The target was large ribosomal subunit protein uL23.

Target sequence: MSDLNNPRDIIIAPVVSEKSYGLMEQGTYTFLVRPDSNKTQIKIAVEKIFGVKVSSVNTLNREGKTKRTRFGYGRRKSTKRAMVTLAAGSDPIDIFGGSAS

Starting minibinder sequence: SYEALRLIEEILRLLASYREPRESRRYARMAFRKLRRAVRRGESRREVRRAFSIGAWMLMDVIRKLEARGEYRKAERLMRLLKRLYGVIMQ

In silico complex, binder last:
């Protein structure tokens, strides 16, 4: 019941890559999020953390990468990414606090 | 603004002098060059802030990866410059 009021638990980290850089210039930000989160929780979390308006969220699940150890292989945890598109005319996300407006 | 350009140039100089992390540094350099151009051209406050937001995002990735590598002095130098630049551009 209170999970929607705890946005830091949903948004793990930003994702930076050549693709995500290009998406940012179009107003779409890529985040690593909890695998058990849904689009609504992610939208609410991003809006609360950064003080922005979100128009859409797309998610992508990533299969866990196999880890090599000296005794064999272990599987890394699966990850989930969210591509969060800001509403038209929204200011860019302010990584220092989001509430500069 | 002279102070903003000075800070941007110093950030670019440090990014060029560091060896790792290679990809994150590349994205940050691209973003800070765009920011430098926006400031030099006298683009609007909104446009400069937009370019800064992207640059800050990319530089924070460099900082985080430097910390993960144990390169704390390098991370701290970049963070200090970024915070000063934030104060000049964003208040």
């Amino acid at each position: 019941m209170s999970d929607l009021n705890n946005p830091r638990d949903i948004i793990i980290a930003p994702v930076v890559s050549e693709k995500s850089y290009g998406l940012m210039e179009q107003g779409t930000y890529t985040f690593l999020v909890r695998p058990d989160s849904n689009k609504t929780q992610i939208k609410i979390a991003v809006e609360k953390i950064f003080g922005v308006k979100v128009s859409s969220v797309n998610t992508l699940n990533r299969e866990g990468k196999t880890k090599r150890t000296r005794f064999g292989y272990g599987r890394r945890k699966s990850t989930k990414r969210a591509m969060v598109t800001l509403a038209a005319g929204s200011d860019p996300i302010d990584i220092f606090g989001g509430s500069a407006s | 603004s002279y102070e903003a350009l000075r800070l941007i140039e110093e950030i670019l100089r440090l990014l060029a002098s560091y060896r790792e992390p290679r990809e994150s540094r590349r994205y940050a350099r691209m973003a800070f060059r765009k920011l430098r151009r926006a400031v030099r051209r006298g683009e609007s406050r909104r446009e400069v802030r937009r370019a800064f937001s992207i640059g800050a995002w990319m530089l924070m990735d460099v900082i985080r990866k430097l910390e993960a590598r144990g390169e704390y002095r390098k991370a701290e130098r970049l963070m200090r410059l970024l915070k000063r630049l934030y104060g000049v551009i964003m208040q």

All structures and binding outcomes described here were computed, and none was measured in an experiment.

## Met58 and Val88

The predicted effect on binding of changing the binder's methionine 58 to isoleucine and valine 88 to arginine was positive. On helix 3, Ile58 kept methionine's contacts with the target's Val16 and Tyr21 and added Met24, although the backbone of binder Ala31 lost its hydrogen bond to Tyr21. Position 88, on helix 4, made no lasting contact in either form. A better fit of the branched side chain seemed the likelier explanation, but neither substitution was tested alone. Both were kept, and this variant became the parent sequence.

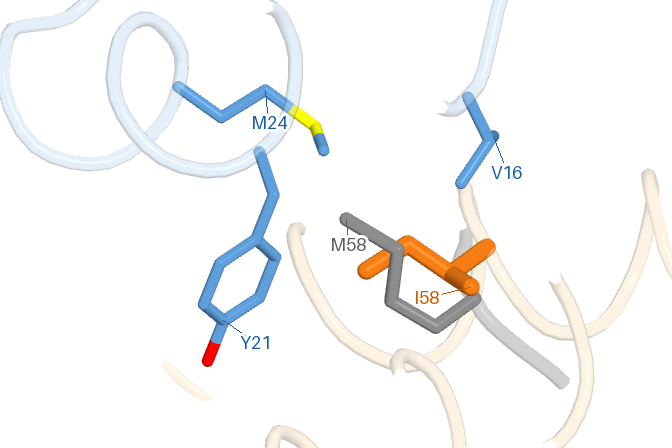
Methionine 58 to isoleucine, with the old side chain in gray, the new one in orange and the target's Val16, Tyr21 and Met24 in blue. These views use one predicted model apiece and draw its polar contacts as dashes; the discussion ignores those that don't recur across predictions.

## Lys34

The binder with lysine 34 changed to tryptophan was expected to bind far less avidly than the parent sequence. Lys34, on helix 2, had formed a salt bridge with the target's Glu25, which a bulky, neutral indole could not reproduce. The variant could not be placed on the target with confidence, and lysine stayed.

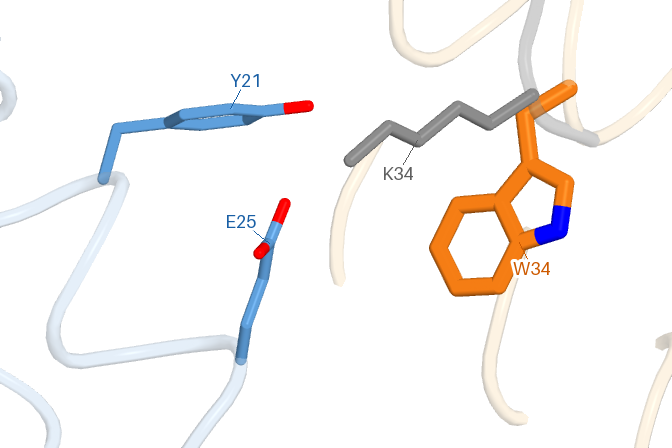
Lysine 34 to tryptophan, shown with the target's Tyr21 and Glu25.

## Arg64

Judged against the parent sequence, the computed effect of arginine 64 to leucine was about neutral. This helix 3 arginine had only grazed the target's Pro14, and leucine made no steady contact, so there was probably little to lose. A hydrogen bond appeared between binder Ser53 and target Tyr29 without evident benefit, and the substitution was not kept.

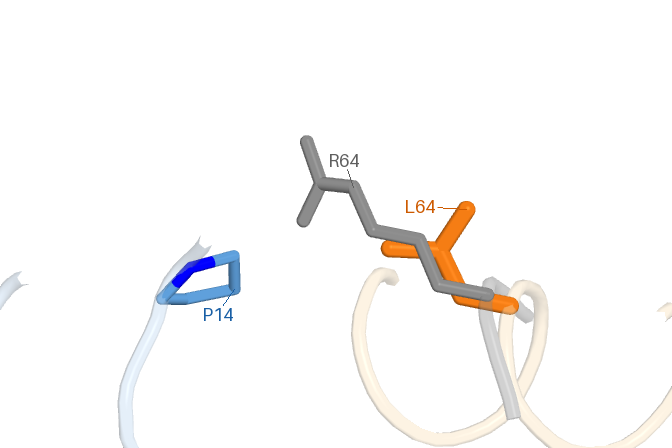
Arginine 64 to leucine, shown with the target's Pro14.

## Tyr27

With tyrosine 27 changed to histidine, predicted binding deteriorated relative to the parent sequence. From helix 2, tyrosine had lain across the target's Val16, Ser17, Glu18 and Tyr21 and hydrogen bonded to the Glu18 backbone. Histidine still made a hydrogen bond but touched only Glu18, suggesting that its ring was too small to cover the patch. Binder Glu23 also came near the like charge of Glu18, and binder Met79 left target Phe96. Tyrosine was retained.

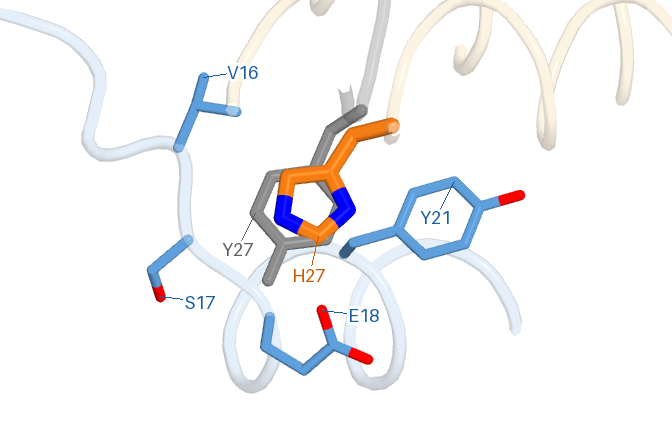
Tyrosine 27 to histidine, with the target's Val16, Ser17, Glu18 and Tyr21.

## Lys34 revisited

Changing lysine 34 to phenylalanine left the parent sequence as by far the better predicted binder. As with tryptophan, no reliable binding arrangement emerged. Since a smaller ring also fared badly, the likely common cause was the loss of the positive charge paired with the target's Glu25.

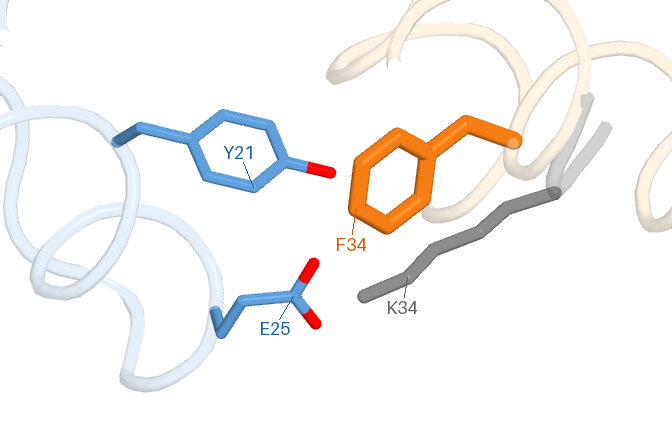
Lysine 34 to phenylalanine, with the variant laid onto the earlier design's pose beside the target's Tyr21 and Glu25.

## Asp61

According to the prediction, the aspartate 61 to phenylalanine variant bound worse than the parent sequence. Asp61, on helix 3, had rested against the target's Val16. Phenylalanine instead reached the target's Ile11, Ile12, Ala13, Pro14 and Phe50 in a shifted pose, and binder Tyr27 lost its hold on target Ser17 and Glu18, including the backbone hydrogen bond. The new hydrophobic contacts apparently did not repay that loss, and the variant was dropped.

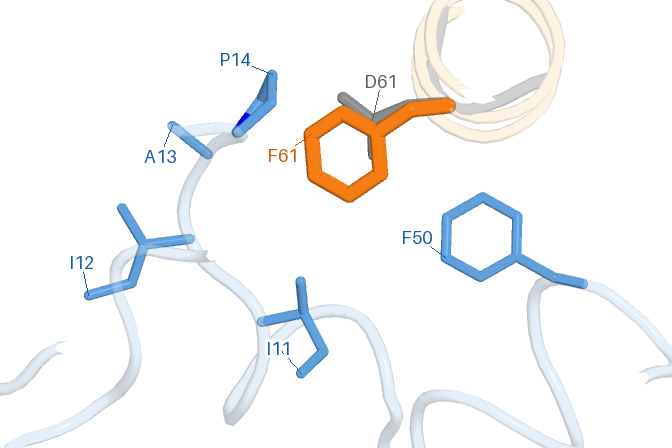
Aspartate 61 to phenylalanine, with the old binder laid onto the new pose beside the target's Ile11, Ile12, Ala13, Pro14 and Phe50.

## Ala51

The effect of alanine 51 to arginine on modelled binding was positive. Alanine, on helix 3, had made no persistent contact, whereas the long, positively charged arginine formed a salt bridge with the target's Glu25. That pairing presumably outweighed the loss of packing between binder Ile54 and the same glutamate. Arg51 entered the parent sequence.

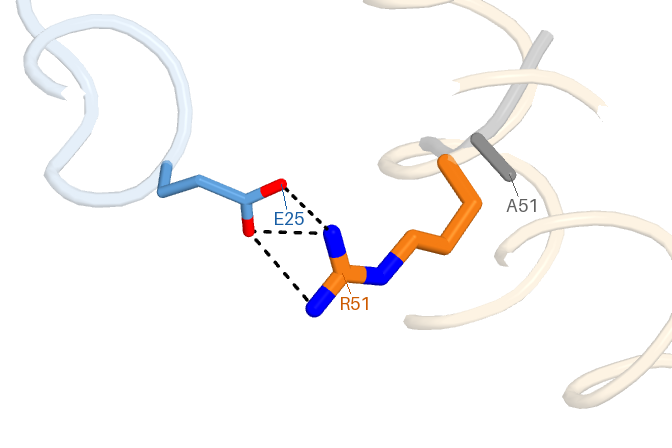
Alanine 51 to arginine, shown with the target's Glu25.

## Lys34 and Leu82

The binder carrying lysine 34 to tyrosine and leucine 82 to methionine was predicted to bind less avidly than the parent sequence. Tyrosine gave up the salt bridge and merely brushed the target's Tyr21 and Glu25, while Met82, on helix 4, met target Phe96 as leucine had. The earlier aromatic substitutions pointed to position 34 as the cause, though a contribution from Met82 could not be excluded. Neither was kept.

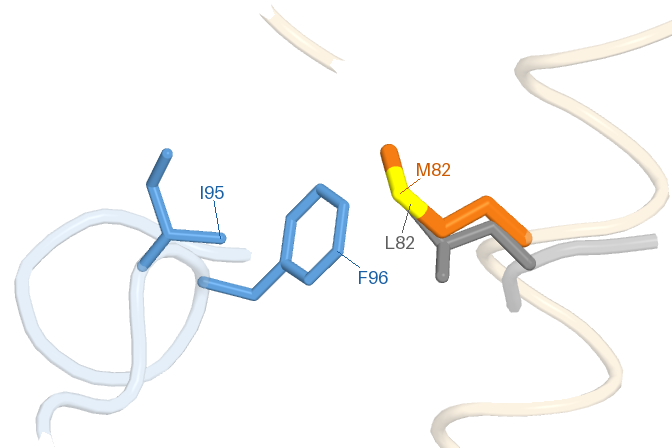
Leucine 82 to methionine, shown with the target's Ile95 and Phe96.

## Ile58 and Arg64

Against the parent sequence, isoleucine 58 to tyrosine together with arginine 64 to tyrosine gave a large reduction in predicted binding. Ile58 had fitted against the target's Val16, Tyr21 and Met24, while Arg64 had scarcely reached Pro14. A large ring at 58 may have crowded that patch, but with two substitutions and no trustworthy pose, this remained a guess. The pair was discarded.

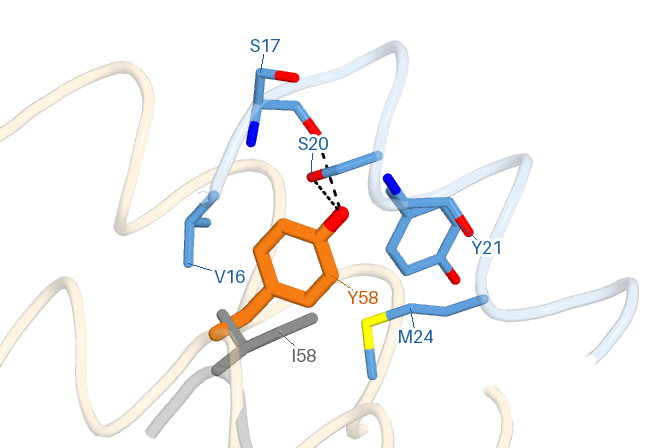
Isoleucine 58 to tyrosine, with the target's Val16, Ser17, Ser20, Tyr21 and Met24.

## Arg49

With arginine 49 changed to methionine, computed binding remained essentially unchanged. Both side chains only skimmed the target's Pro92 from helix 3, consistent with a peripheral position. Binder Lys83 and Tyr86 picked up contacts with target Ala100 and Gly98, respectively, but these brought no clear advantage, and the parent sequence stood.

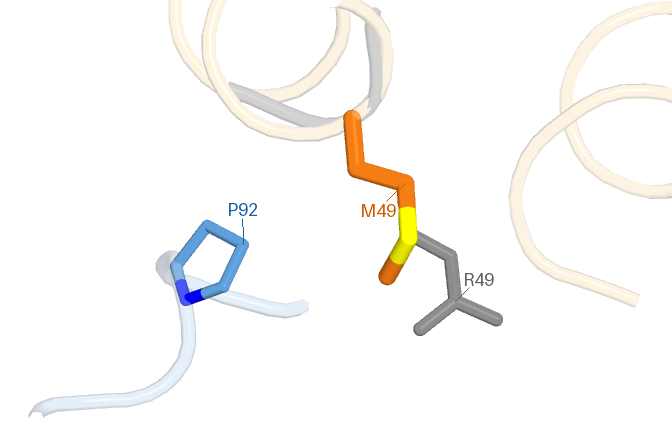
Arginine 49 to methionine, shown with the target's Pro92.

## Ser53

Once serine 53 was changed to arginine, the parent sequence was far outperformed in predicted binding. Serine, on helix 3, had touched the target's Pro92 and hydrogen bonded to the Ile93 backbone. Arginine lay along Pro92, Ile93 and Asp94, formed a salt bridge with Asp91 and hydrogen bonded to the Pro92 backbone. Its length and charge appeared well suited to this acidic loop.

Binder Arg50 and Ile54 also settled onto Pro92, and Arg50 gained a salt bridge with target Glu25, while binder Ala56 and Ile58 lost contact with target Ile95 and Val16, respectively. This variant became the parent sequence.

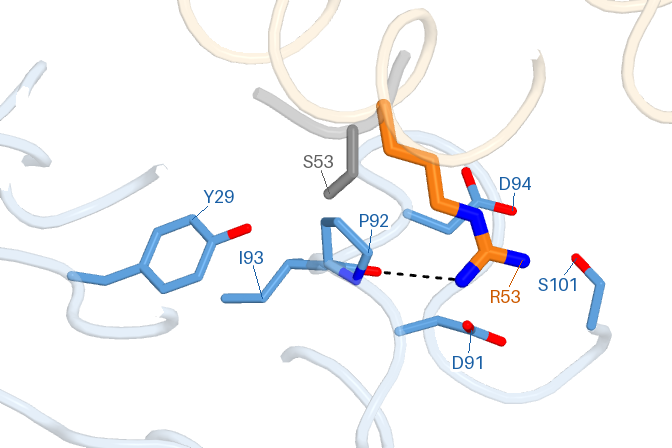
Serine 53 to arginine, with the target's Tyr29, Asp91, Pro92, Ile93 and Asp94.

## Trp57

In the prediction, the tryptophan 57 to isoleucine variant bound far worse than the parent sequence. From helix 3, the indole had contacted the target's Pro14, Met24, Tyr29, Phe31, Phe50, Ile93 and Ile95. Isoleucine reached only Pro14, Tyr29 and Ile93, and binder Arg53 lost its salt bridge and hydrogen bond to the acidic loop. Hydrophobicity alone seemed insufficient for so broad a pocket, and tryptophan stayed.

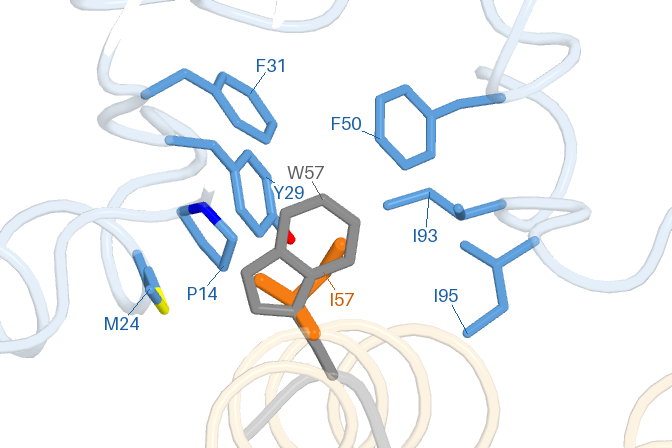
Tryptophan 57 to isoleucine, with the target's Pro14, Met24, Tyr29, Phe31, Phe50, Ile93 and Ile95.

## Tyr86

The predicted effect of tyrosine 86 to valine on binding was strongly negative. On helix 4, tyrosine had leaned on the target's Asp94 and Phe96 and hydrogen bonded to Asp94. Valine, short and without a hydroxyl, kept only Phe96. Binder Lys83 also left Phe96, and binder Arg53 lost its hydrogen bond to target Pro92, so the tyrosine may have helped to seat the whole loop. It was retained.

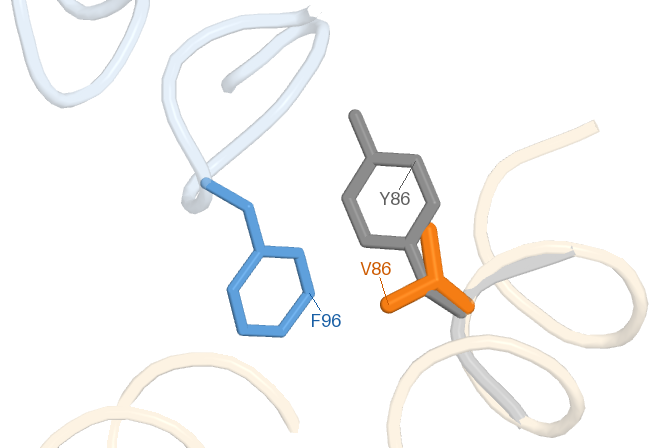
Tyrosine 86 to valine, with the old binder laid onto the new pose beside the target's Phe96.

## Ala56 and Arg64

The binder combining alanine 56 to tyrosine with arginine 64 to methionine was expected to bind much less avidly than the parent sequence. Ala56, on helix 3, had hardly touched the target's Ile95, whereas tyrosine pressed against Ile95 and Phe96. Position 64 contacted target Pro14 before and after. Meanwhile, binder Arg50 and Arg53 lost contacts with the acidic loop. The added bulk at 56 may have disturbed the fit there, though it was not tested alone. Neither substitution was carried forward.

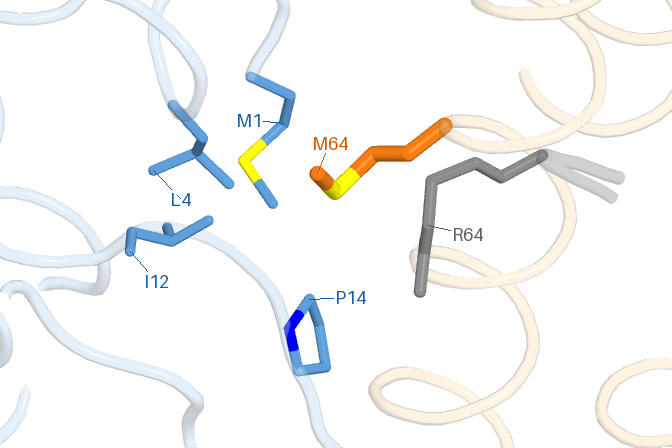
Arginine 64 to methionine, with the target's Met1, Leu4, Ile12 and Pro14.

## Ile54 and Trp57

Compared with the parent sequence, isoleucine 54 to leucine plus tryptophan 57 to tyrosine brought a large reduction in modelled binding. Leu54, on helix 3, preserved the contacts with target Met24 and Pro92. Tyr57 gained target Val16 and a hydrogen bond to the Thr30 backbone but lost Phe50 and Ile93. Binder Arg50 and Arg53 also lost polar contacts with target Glu25 and Pro92, respectively. An underfilled pocket would agree with the Ile57 result, although Leu54 may have contributed. Both were set aside.

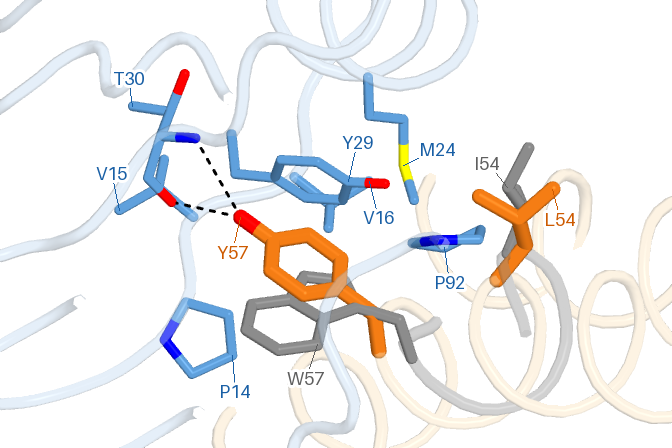
Tryptophan 57 to tyrosine and isoleucine 54 to leucine, with target residues including Pro14, Val16, Met24, Tyr29, Thr30 and Pro92.

## Met30 and Met60

With methionine 30 changed to arginine and methionine 60 to tyrosine, predicted binding stayed about level with the parent sequence. On helix 2, Arg30 turned a glancing contact with the target's Tyr21 into real packing and added a salt bridge to Glu18. On helix 3, Tyr60 rested on target Ile95 as methionine had. The contacts did not explain the lack of gain, and neither substitution was adopted.

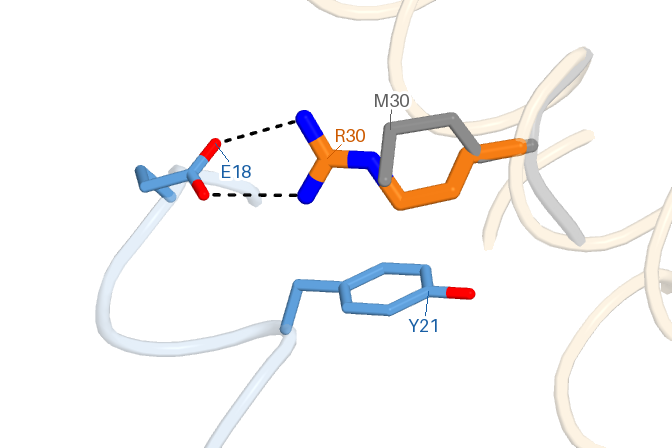
Methionine 30 to arginine, shown with the target's Glu18 and Tyr21.

## Asp61 revisited

Changing aspartate 61 to leucine left the parent sequence as much the stronger predicted binder. The side chain exchanged the target's Val16 for Ile11, Ala13, Ile49 and Phe50, the pose shifted, and binder Tyr27 again came away from target Ser17 and Glu18. Both hydrophobic replacements thus seemed to draw the binder toward a neighbouring nonpolar patch at the expense of existing contacts.

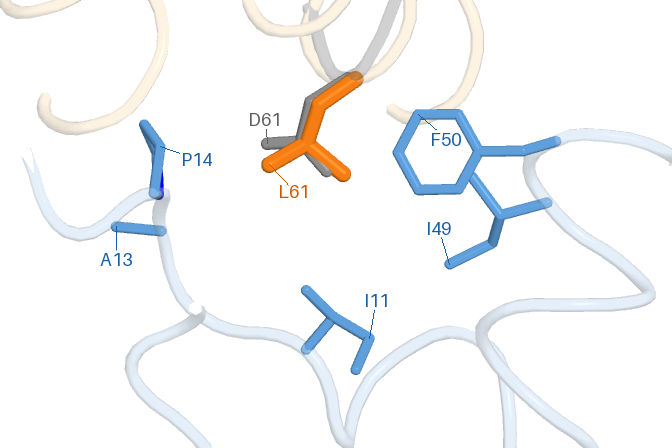
Aspartate 61 to leucine, with the old binder laid onto the new pose beside the target's Ile11, Ala13, Pro14, Ile49 and Phe50.

## Met90

According to the prediction, the methionine 90 to tryptophan variant bound far worse than the parent sequence. Methionine, on helix 4, had only just reached the target's Asp94. Tryptophan lay against target Asp91 and Pro92, while binder Arg50 and Arg53 lost their contacts with Pro92. The indole probably competed with the arginines for the same stretch of loop, and it was not kept.

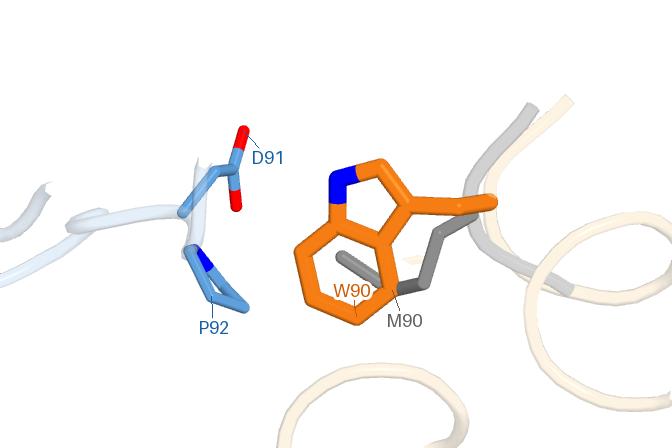
Methionine 90 to tryptophan, with the old binder laid onto the new pose beside the target's Asp91 and Pro92.

## What the predictions favored

The best design combined methionine 58 to isoleucine, valine 88 to arginine, alanine 51 to arginine and serine 53 to arginine. It was predicted to bind far better than the starting sequence, with a confidently modelled interface.

Final sequence: SYEALRLIEEILRLLASYREPRESRRYARMAFRKLRRAVRRGESRREVRRRFRIGAWILMDVIRKLEARGEYRKAERLMRLLKRLYGRIMQ

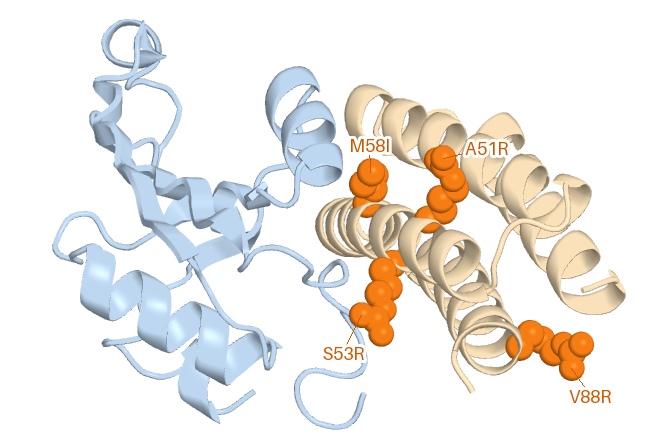
The whole final complex, with the target in pale blue, the binder in pale orange and the side chains that differ from the start as orange spheres.

The predictions favored a hydrophobic centre built on binder Trp57, whose large ring spanned the target pocket lined by Met24, Tyr29, Phe31, Phe50 and Ile93, with Ile54 and Ile58 alongside. Tyrosines at binder positions 27 and 86 supplied both broad packing and a hydrogen bond, to target Glu18 and Asp94, respectively.

Around that centre they favored long, positive side chains. Binder Lys34 and Arg50 paired with target Glu25, and binder Arg46 and Arg53 with target Asp91. Arg51 helped when introduced, although its salt bridge was not among the final contacts. Binder positions 49 and 64, and 30 and 60 as a pair, tolerated some change without gain.

The substitutions to avoid were aromatics at binder position 34, smaller side chains at 27, 57 or 86, large hydrophobic residues at 61, tryptophan at 90 and, less certainly, tyrosine at 56 or 58. New packing was disfavored whenever it came at the cost of the contacts made by Tyr27 or Arg53.